# Mutating a minibinder against RPABC3

The target is subunit RPABC3 of DNA-directed RNA polymerases I, II, and III, from Pucciniales.

Target sequence: MADSSLLFDDLFTITNVDKDGKKFDRVSRLNASSTNHSMTLVLDFNVELYPLKVGDSFALALSSSLTPEGEKDSGIETQSWRLEEGKGGLADEYEYVMYGKLYKFDSGASDSVTAYISFGGLLMALTGDYRHLDRLTVGQMVFLLMRR

Starting binder: QSYLERKINVIYVNGKLVVAVLGSEEKAKEIVKLYKKYYKDVEVEKVTLKEFLKRLDKYEDFQVIFIR

The predicted pose of the binder on its target:
């Protein structure tokens, strides 16, 4: 964990995909689980822009920033133009990004918590051990990043 | 130029920002075609990533998707 803007990352496998019936943006709701950290995920996503189906695996990250090393000391900011030529920002490592707000935490059984995030009305529920979610804060704006 | 000065394609539907395409012009055209299945007023604007991120702070109630 070297990047202070990185709030969460894990690998998920989709166990179910439901359509929500809306015609104008083709939103589906996926259910997924991580095998490594016993996390479960419910996520609304735009299936026409980013097709996913049961059995697919994807990496998911939550970050407070998209800028590369933007929280670095002052000397790093003066070198950002060099990164254009060989590197991009965090979004360049992923295929699908949404911007939203964490609006609620709920406690579950034992050490389990659920973080609820809204991306302009598309909902996310991320459930697991509180120690995996300890960088998240209610009211925080976050970027959700996905890649297969 | 810096990462924040990279040009991206931003797509509007009925005057509202709906998606930003970080990838190619070809990808932007694909996305426009998808939205035109449902809407008649679909426009594309090239802006810097910096300008787009400033606009995100004003769109708390809307979905915004970056696509590569």
């Amino acid at each position: 964990m070297a990047d202070s803007s990185l709030l969460f990352d894990d690998l998920f496998t989709i166990t179910n995909v439901d359509k929500d019936g809306k015609k104008f943006d083709r939103v589906s709701r996926l259910n997924a689980s991580s095998t490594n950290h016993s996390m479960t995920l419910v996520l609304d996503f735009n299936v026409e822009l980013y097709p996913l189906k049961v059995g697919d695996s994807f990496a998911l990250a939550l970050s407070s920033s998209l800028t590369p090393e933007g929280e670095k000391d002052s000397g790093i900011e003066t070198q950002s133009w060099r990164l254009e030529e060989g590197k991009g920002g965090l979004a360049d490592e992923y295929e699908y990004v949404m911007y939203g707000k964490l609006y609620k935490f709920d406690s579950g059984a034992s050490d389990s918590v659920t973080a609820y995030i809204s991306f302009g009305g598309l909902l996310m529920a991320l459930t697991g051990d509180y120690r995996h979610l300890d960088r998240l804060t209610v009211g925080q704006m976050v970027f959700l990043l996905m890649r297969r | 130029q810096s990462y924040l000065e990279r040009k991206i394609n931003v797509i509007y539907v009925n005057g509202k920002l709906v998606v930003a395409v970080l990838g190619s012009e070809e990808k932007a055209k694909e996305i426009v075609k998808l939205y035109k299945k449902y809407y008649k007023d679909v426009e594309v604007e090239k802006v810097t990533l910096k300008e787009f991120l400033k606009r995100l702070d004003k769109y708390e109630d809307f979905q915004v998707i970056f696509i590569r």

All structures and binding effects described here are computed predictions, not laboratory measurements.

## Glycine at 6, isoleucine at 66

The first mutant puts glycine in place of the binder's Arg6, which forms a salt bridge with target Asp92, and isoleucine in place of Phe66, which rests against target Leu66 and Val97. Predicted binding hardly changes, so the starting design remains the baseline.

The bridge and the Leu66 contact disappear, but Ile66 keeps a backbone hydrogen bond to Val97. New packing by binder Tyr3, Tyr35 and Tyr38 may compensate.

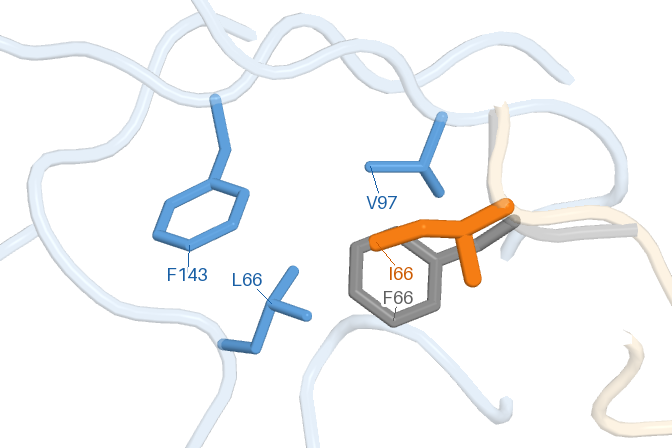
Isoleucine (orange) in place of Phe66 (gray), with target Leu66, Val97 and Phe143 (blue). Here and below, any dashes link polar atoms that lie close in one sampled model; the text follows the consensus of the predictions, so the two can differ.

## Methionine at 34, lysine at 68

Methionine goes in place of Leu34, which contacts target Glu48, and lysine in place of Arg68, which grazes target Asp92, Tyr94 and Glu95. The prediction is level, and neither mutation is kept.

Met34 adds target Leu49 and Lys68 hydrogen-bonds to the backbone of Asp92 and Glu95, without evident benefit.

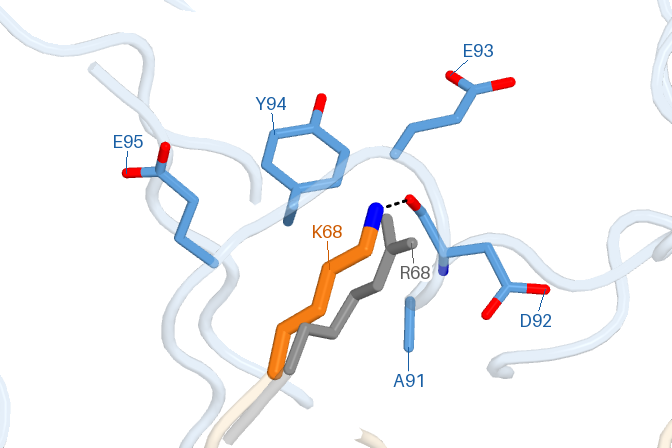
Lysine in place of Arg68, beside target Ala91 through Glu95.

## Isoleucine at 60, asparagine at 63

This mutant has isoleucine in place of Glu60, which lacks a steady partner, and asparagine in place of Gln63, which touches target Leu122. The modelled interaction is about as strong, and the baseline stands.

Ile60 reaches target Met141 and Asn63 bonds to the backbone of target Phe119. Binder Leu4 leaves target Thr67, perhaps cancelling the gains.

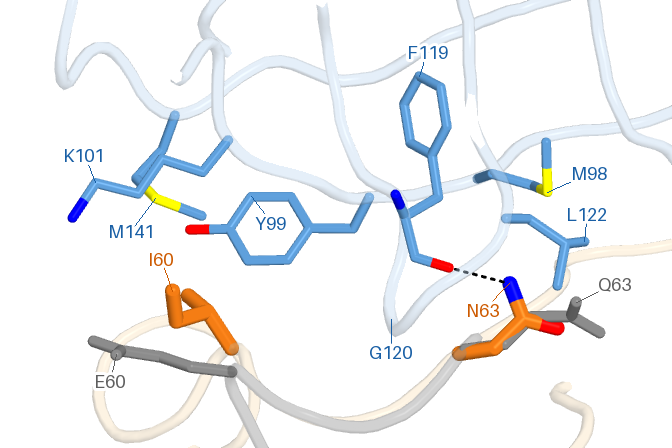
Isoleucine and asparagine in place of Glu60 and Gln63, near target Phe119, Leu122 and Met141.

## Histidine at 1, methionine at 66

Histidine goes in place of Gln1, which brushes target Glu84, and methionine in place of Phe66, which lies against target Leu66 and Val97. The mutant comes out ahead in the prediction and becomes the baseline.

His1 has no lasting contact, while Met66 keeps the ring's partners. A flexible chain may fit there more easily, though neither mutation is tested alone.

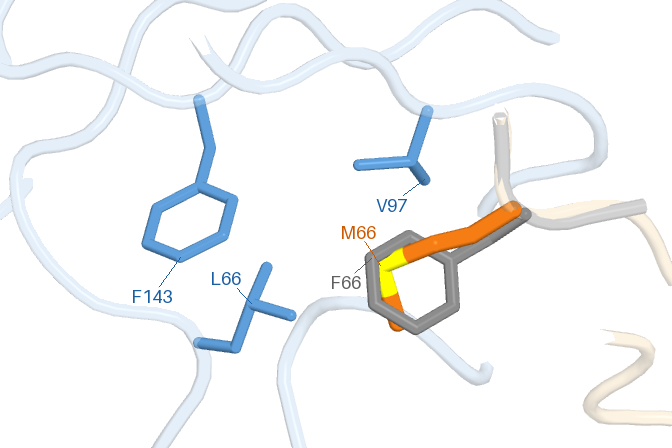
Methionine in place of Phe66, with target Leu66, Val97 and Phe143.

## Asparagine at 35, lysine at 68

Asparagine goes in place of Tyr35, which skims target Asn46 and Leu49, and lysine in place of Arg68, now hydrogen-bonded to the target backbone at Asp92, Tyr94 and Glu95. The modelled interaction gets weaker, so both are dropped.

Asn35 only grazes target Arg26, Lys68 misses Tyr94, and a salt bridge the baseline makes between binder Glu60 and target Lys101 breaks. Either mutation could be responsible.

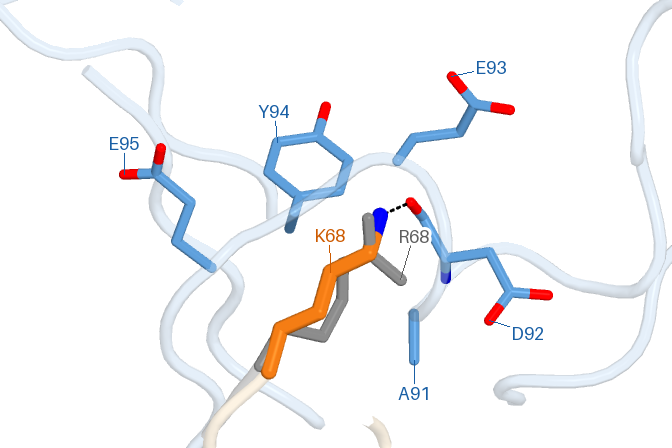
Lysine in place of Arg68, near target Asp92, Tyr94 and Glu95.

## Isoleucine at 60, phenylalanine at 66

Here isoleucine stands in place of Glu60, the partner of target Lys101, and phenylalanine in place of Met66, which touches target Leu66 and Val97. The pair falls behind in the prediction and is discarded.

Ile60 trades the salt bridge for target Met141, and Phe66 shifts from Leu66 to target Phe143. This fits a preference for methionine at 66, although the lost bridge may also matter.

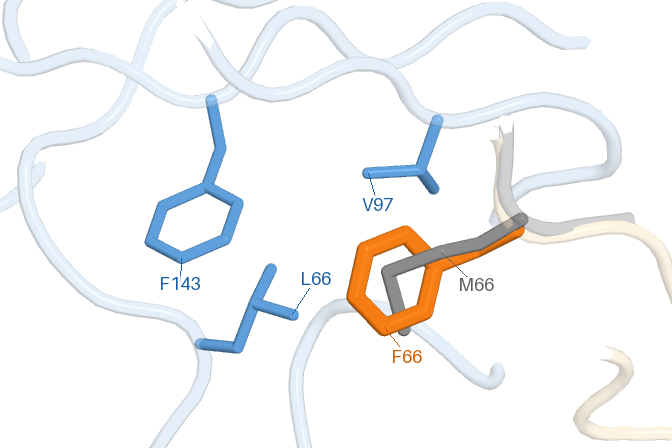
Phenylalanine in place of Met66, with target Leu66, Val97 and Phe143.

## Leucine at 64, valine at 65

Leucine goes in place of Val64, which scarcely meets the target, and valine in place of Ile65, which sits against target Asn46, Leu49, Tyr96 and Met98. Predicted binding weakens, leaving the baseline unchanged.

Leu64 stays peripheral, while Val65 loses Asn46 and Met98, suggesting that position 65 needs bulk.

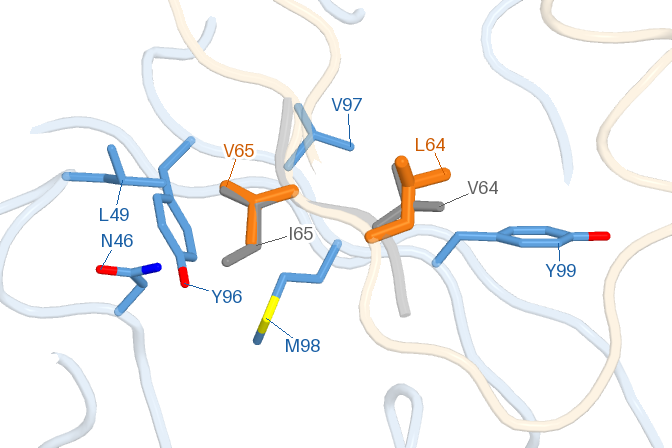
Leucine and valine in place of Val64 and Ile65, near target Asn46, Leu49, Tyr96 and Met98.

## Histidine at 6, tyrosine at 56

This mutant carries histidine in place of Arg6, which pairs with target Asp92, and tyrosine in place of Leu56, which leans on target Tyr99. It comes out far behind in the prediction and is set aside.

Neither new residue holds a contact, and binder Ile65 loses target Leu49. Removing Arg6 was tolerated earlier, so the larger, more polar Tyr56 is the likelier cause.

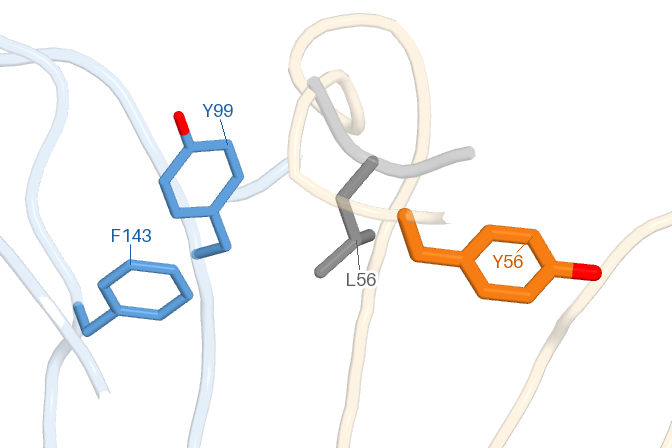
Tyrosine in place of Leu56, with target Tyr99 and Phe143.

## Tyrosine at 19, asparagine at 68

Tyrosine goes in place of Val19, which just reaches target Leu49, and asparagine in place of Arg68, which bonds to target Asp92, Tyr94 and Glu95. The modelled interaction weakens, and neither is retained.

Asn68 exchanges Asp92 for target Ala91. Tyr19 settles on Leu49 while binder Ile65 loses it, so the ring may displace a useful contact.

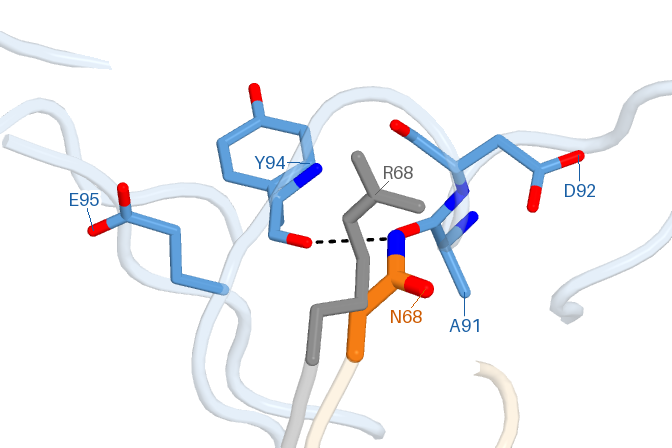
Asparagine in place of Arg68, with target Ala91, Asp92, Tyr94 and Glu95.

## Histidine at 3 and 68

Histidine appears in place of Tyr3, which lies on target Thr67, Gly88 and Gly89, and in place of Arg68, which bonds to the target backbone. The prediction puts this mutant behind, so the baseline holds.

His3 keeps only Gly89, and His68 loses the hydrogen bonds to target Asp92 and Tyr94. Shorter reach at either site could explain the decline.

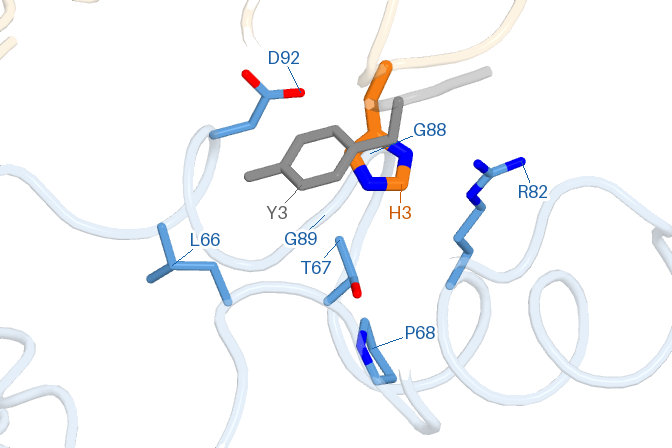
Histidine in place of Tyr3, near target Thr67, Gly88 and Gly89.

## Glutamate at 62, phenylalanine at 65

Glutamate goes in place of Phe62, which brushes target Tyr99 and Gly120, and phenylalanine in place of Ile65, which contacts target Asn46, Leu49, Tyr96 and Met98. The modelled interaction gets much stronger, making this the baseline.

Phe65 keeps those partners and adds target Leu122, while binder Asp57 gains a hydrogen bond to Tyr99. Glu62 stays marginal. The ring probably fills this largely hydrophobic patch better, though the two mutations are not separated.

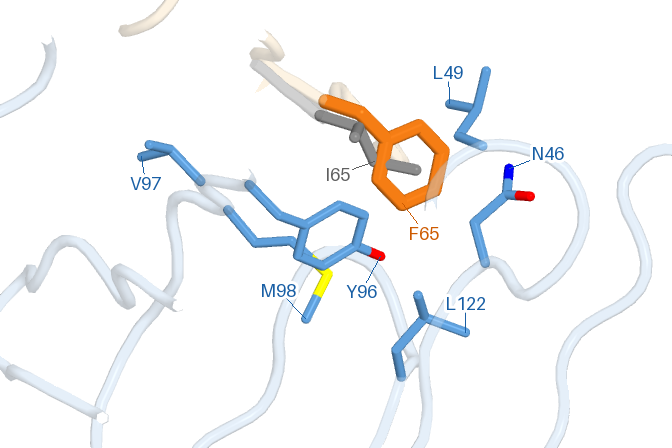
Phenylalanine in place of Ile65, among target Asn46, Leu49, Tyr96, Met98 and Leu122.

## Glutamine at 1, tryptophan at 60

Glutamine returns in place of His1, which has no stable partner, and tryptophan goes in place of Glu60, now only grazing target Lys101, Gly120 and Met141. The mutant comes out ahead in the prediction, and both mutations carry forward.

Gln1 stays free, whereas Trp60 lies against target Tyr99, Lys101 and Met141. Its broad ring plausibly supplies the gain by covering their nonpolar parts.

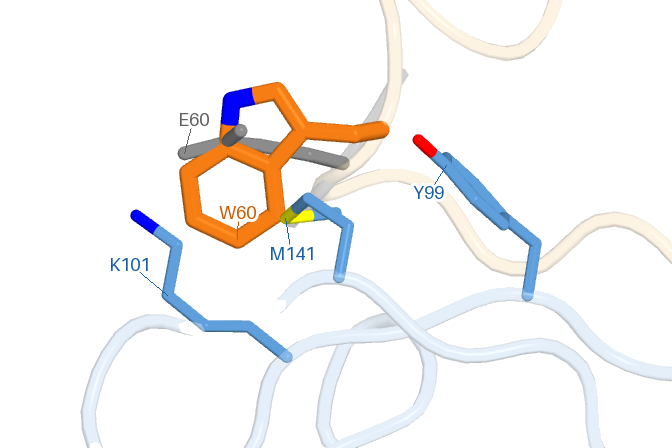
Tryptophan in place of Glu60, with target Tyr99, Lys101 and Met141.

## Isoleucine at 65, phenylalanine at 66

Isoleucine goes in place of Phe65, which occupies the patch around target Tyr96, and phenylalanine in place of Met66, now against target Val97 and Met98. Predicted binding becomes far weaker, and the baseline stays.

Ile65 loses target Leu122, and Phe66 exchanges Met98 for target Leu66 and Phe143. This reversal supports Phe65 and Met66 as a pair without showing each one's share.

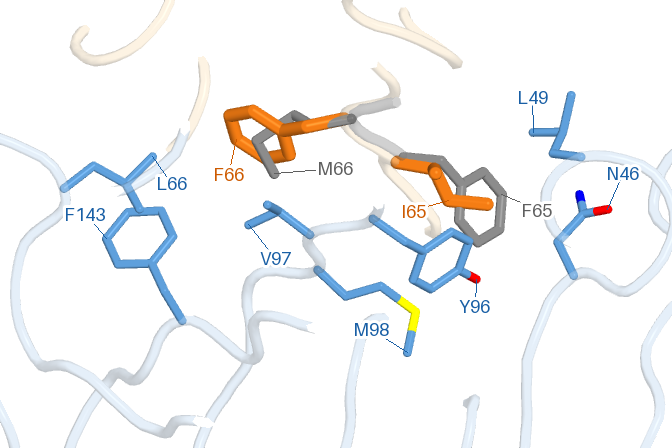
Isoleucine and phenylalanine in place of Phe65 and Met66, near target Tyr96, Val97 and Met98.

## Phenylalanine at 56, leucine at 57

This mutant has phenylalanine in place of Leu56, which touches target Tyr99 and Phe143, and leucine in place of Asp57, which hydrogen-bonds to Tyr99. It roughly ties in the prediction and is not adopted.

Both new residues contact Tyr99 and Phe143, and Phe56 adds target Val97 and Met98. Losing the hydrogen bond and some packing by binder Leu53, Met66 and Ile67 may offset this.

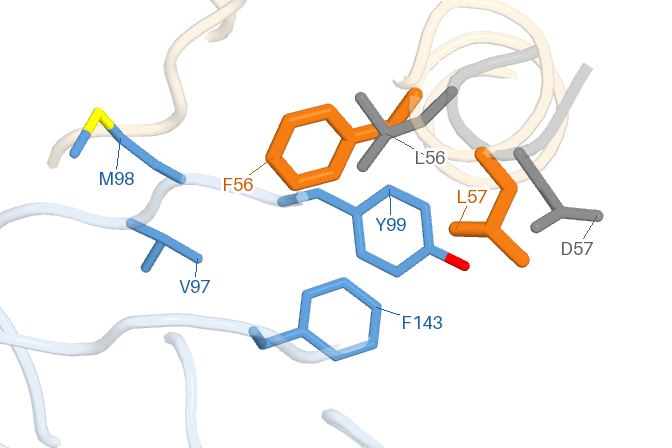
Phenylalanine and leucine in place of Leu56 and Asp57, near target Tyr99 and Phe143.

## Methionine at 1, arginine at 62

Methionine goes in place of the unengaged Gln1, and arginine in place of Glu62, which skims target Gly120. The modelled interaction is essentially unchanged, and neither is kept.

Met1 finds no partner and Arg62 stays at the edge, which likely explains why even a charge reversal is tolerated.

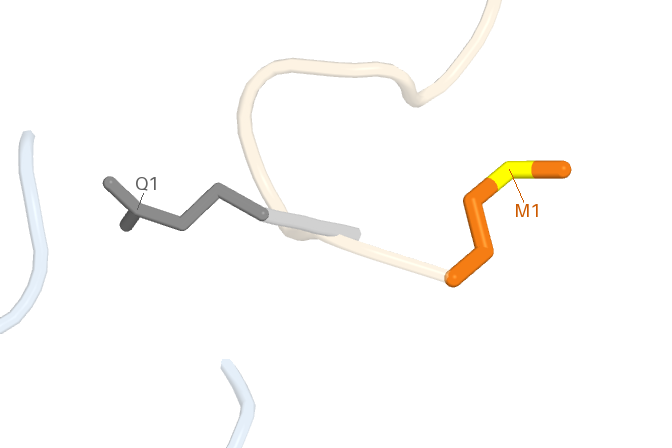
Methionine in place of Gln1, with the old binder overlaid on the new pose and no target residue nearby.

## Leucine at 61, asparagine at 68

Leucine goes in place of Asp61, which brushes target Gly120, and asparagine in place of Arg68, which now forms a salt bridge with target Asp92 alongside its backbone bonds. The prediction barely moves, so the baseline remains.

Leu61 stays peripheral. Asn68 loses the bridge but keeps hydrogen bonds to target Ala91, Tyr94 and Glu95, which may suffice.

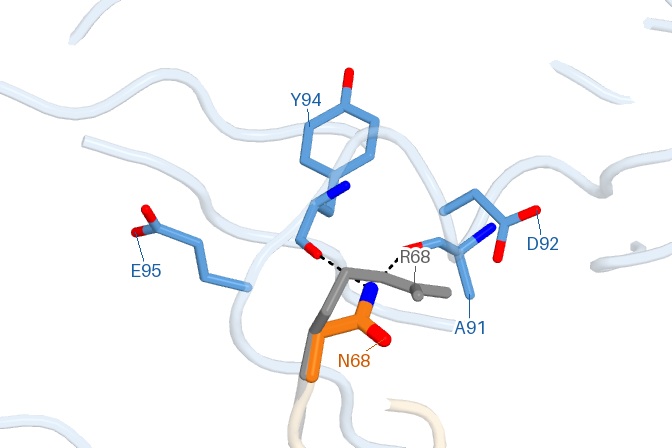
Asparagine in place of Arg68, beside target Ala91, Asp92, Tyr94 and Glu95.

## What this target wants from a binder

The best design carries Trp60, Glu62, Phe65 and Met66, and comes out far ahead of the start in the prediction, with a confidently modelled interface.

Final binder: QSYLERKINVIYVNGKLVVAVLGSEEKAKEIVKLYKKYYKDVEVEKVTLKEFLKRLDKYWDEQVFMIR

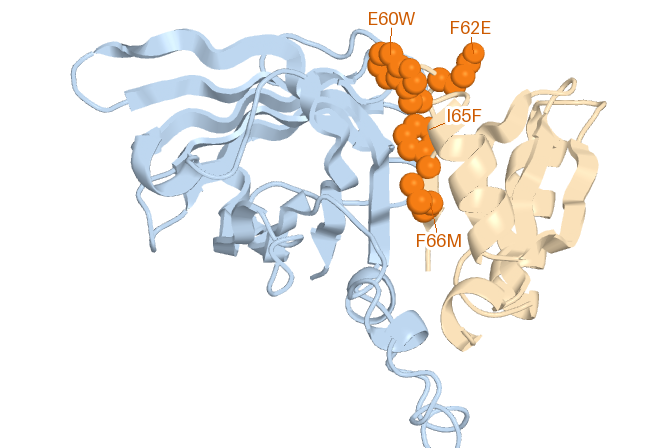
The final complex, with the target pale blue, the binder pale orange and the changed side chains as orange spheres.

The predictions favor a binder strand hydrogen-bonded to the target backbone at Val97, with phenylalanine at 65 against target Leu49, Tyr96, Met98 and Leu122, and flexible methionine at 66. They also favor a broad aromatic at 60, over target Tyr99, Lys101 and Met141. Binder Tyr3, a nonpolar residue at 56 and a hydrogen-bond donor at 68 that reaches target Tyr94 appear worth keeping, while binder positions 1, 61 and 62 tolerate change.

Mutants with smaller side chains at 65, tyrosine at 19 or 56, or asparagine at 35 fare worse in the models. Because the mutations come in pairs, these preferences are inferences. Extra contacts often bring no predicted gain, especially when existing ones are lost.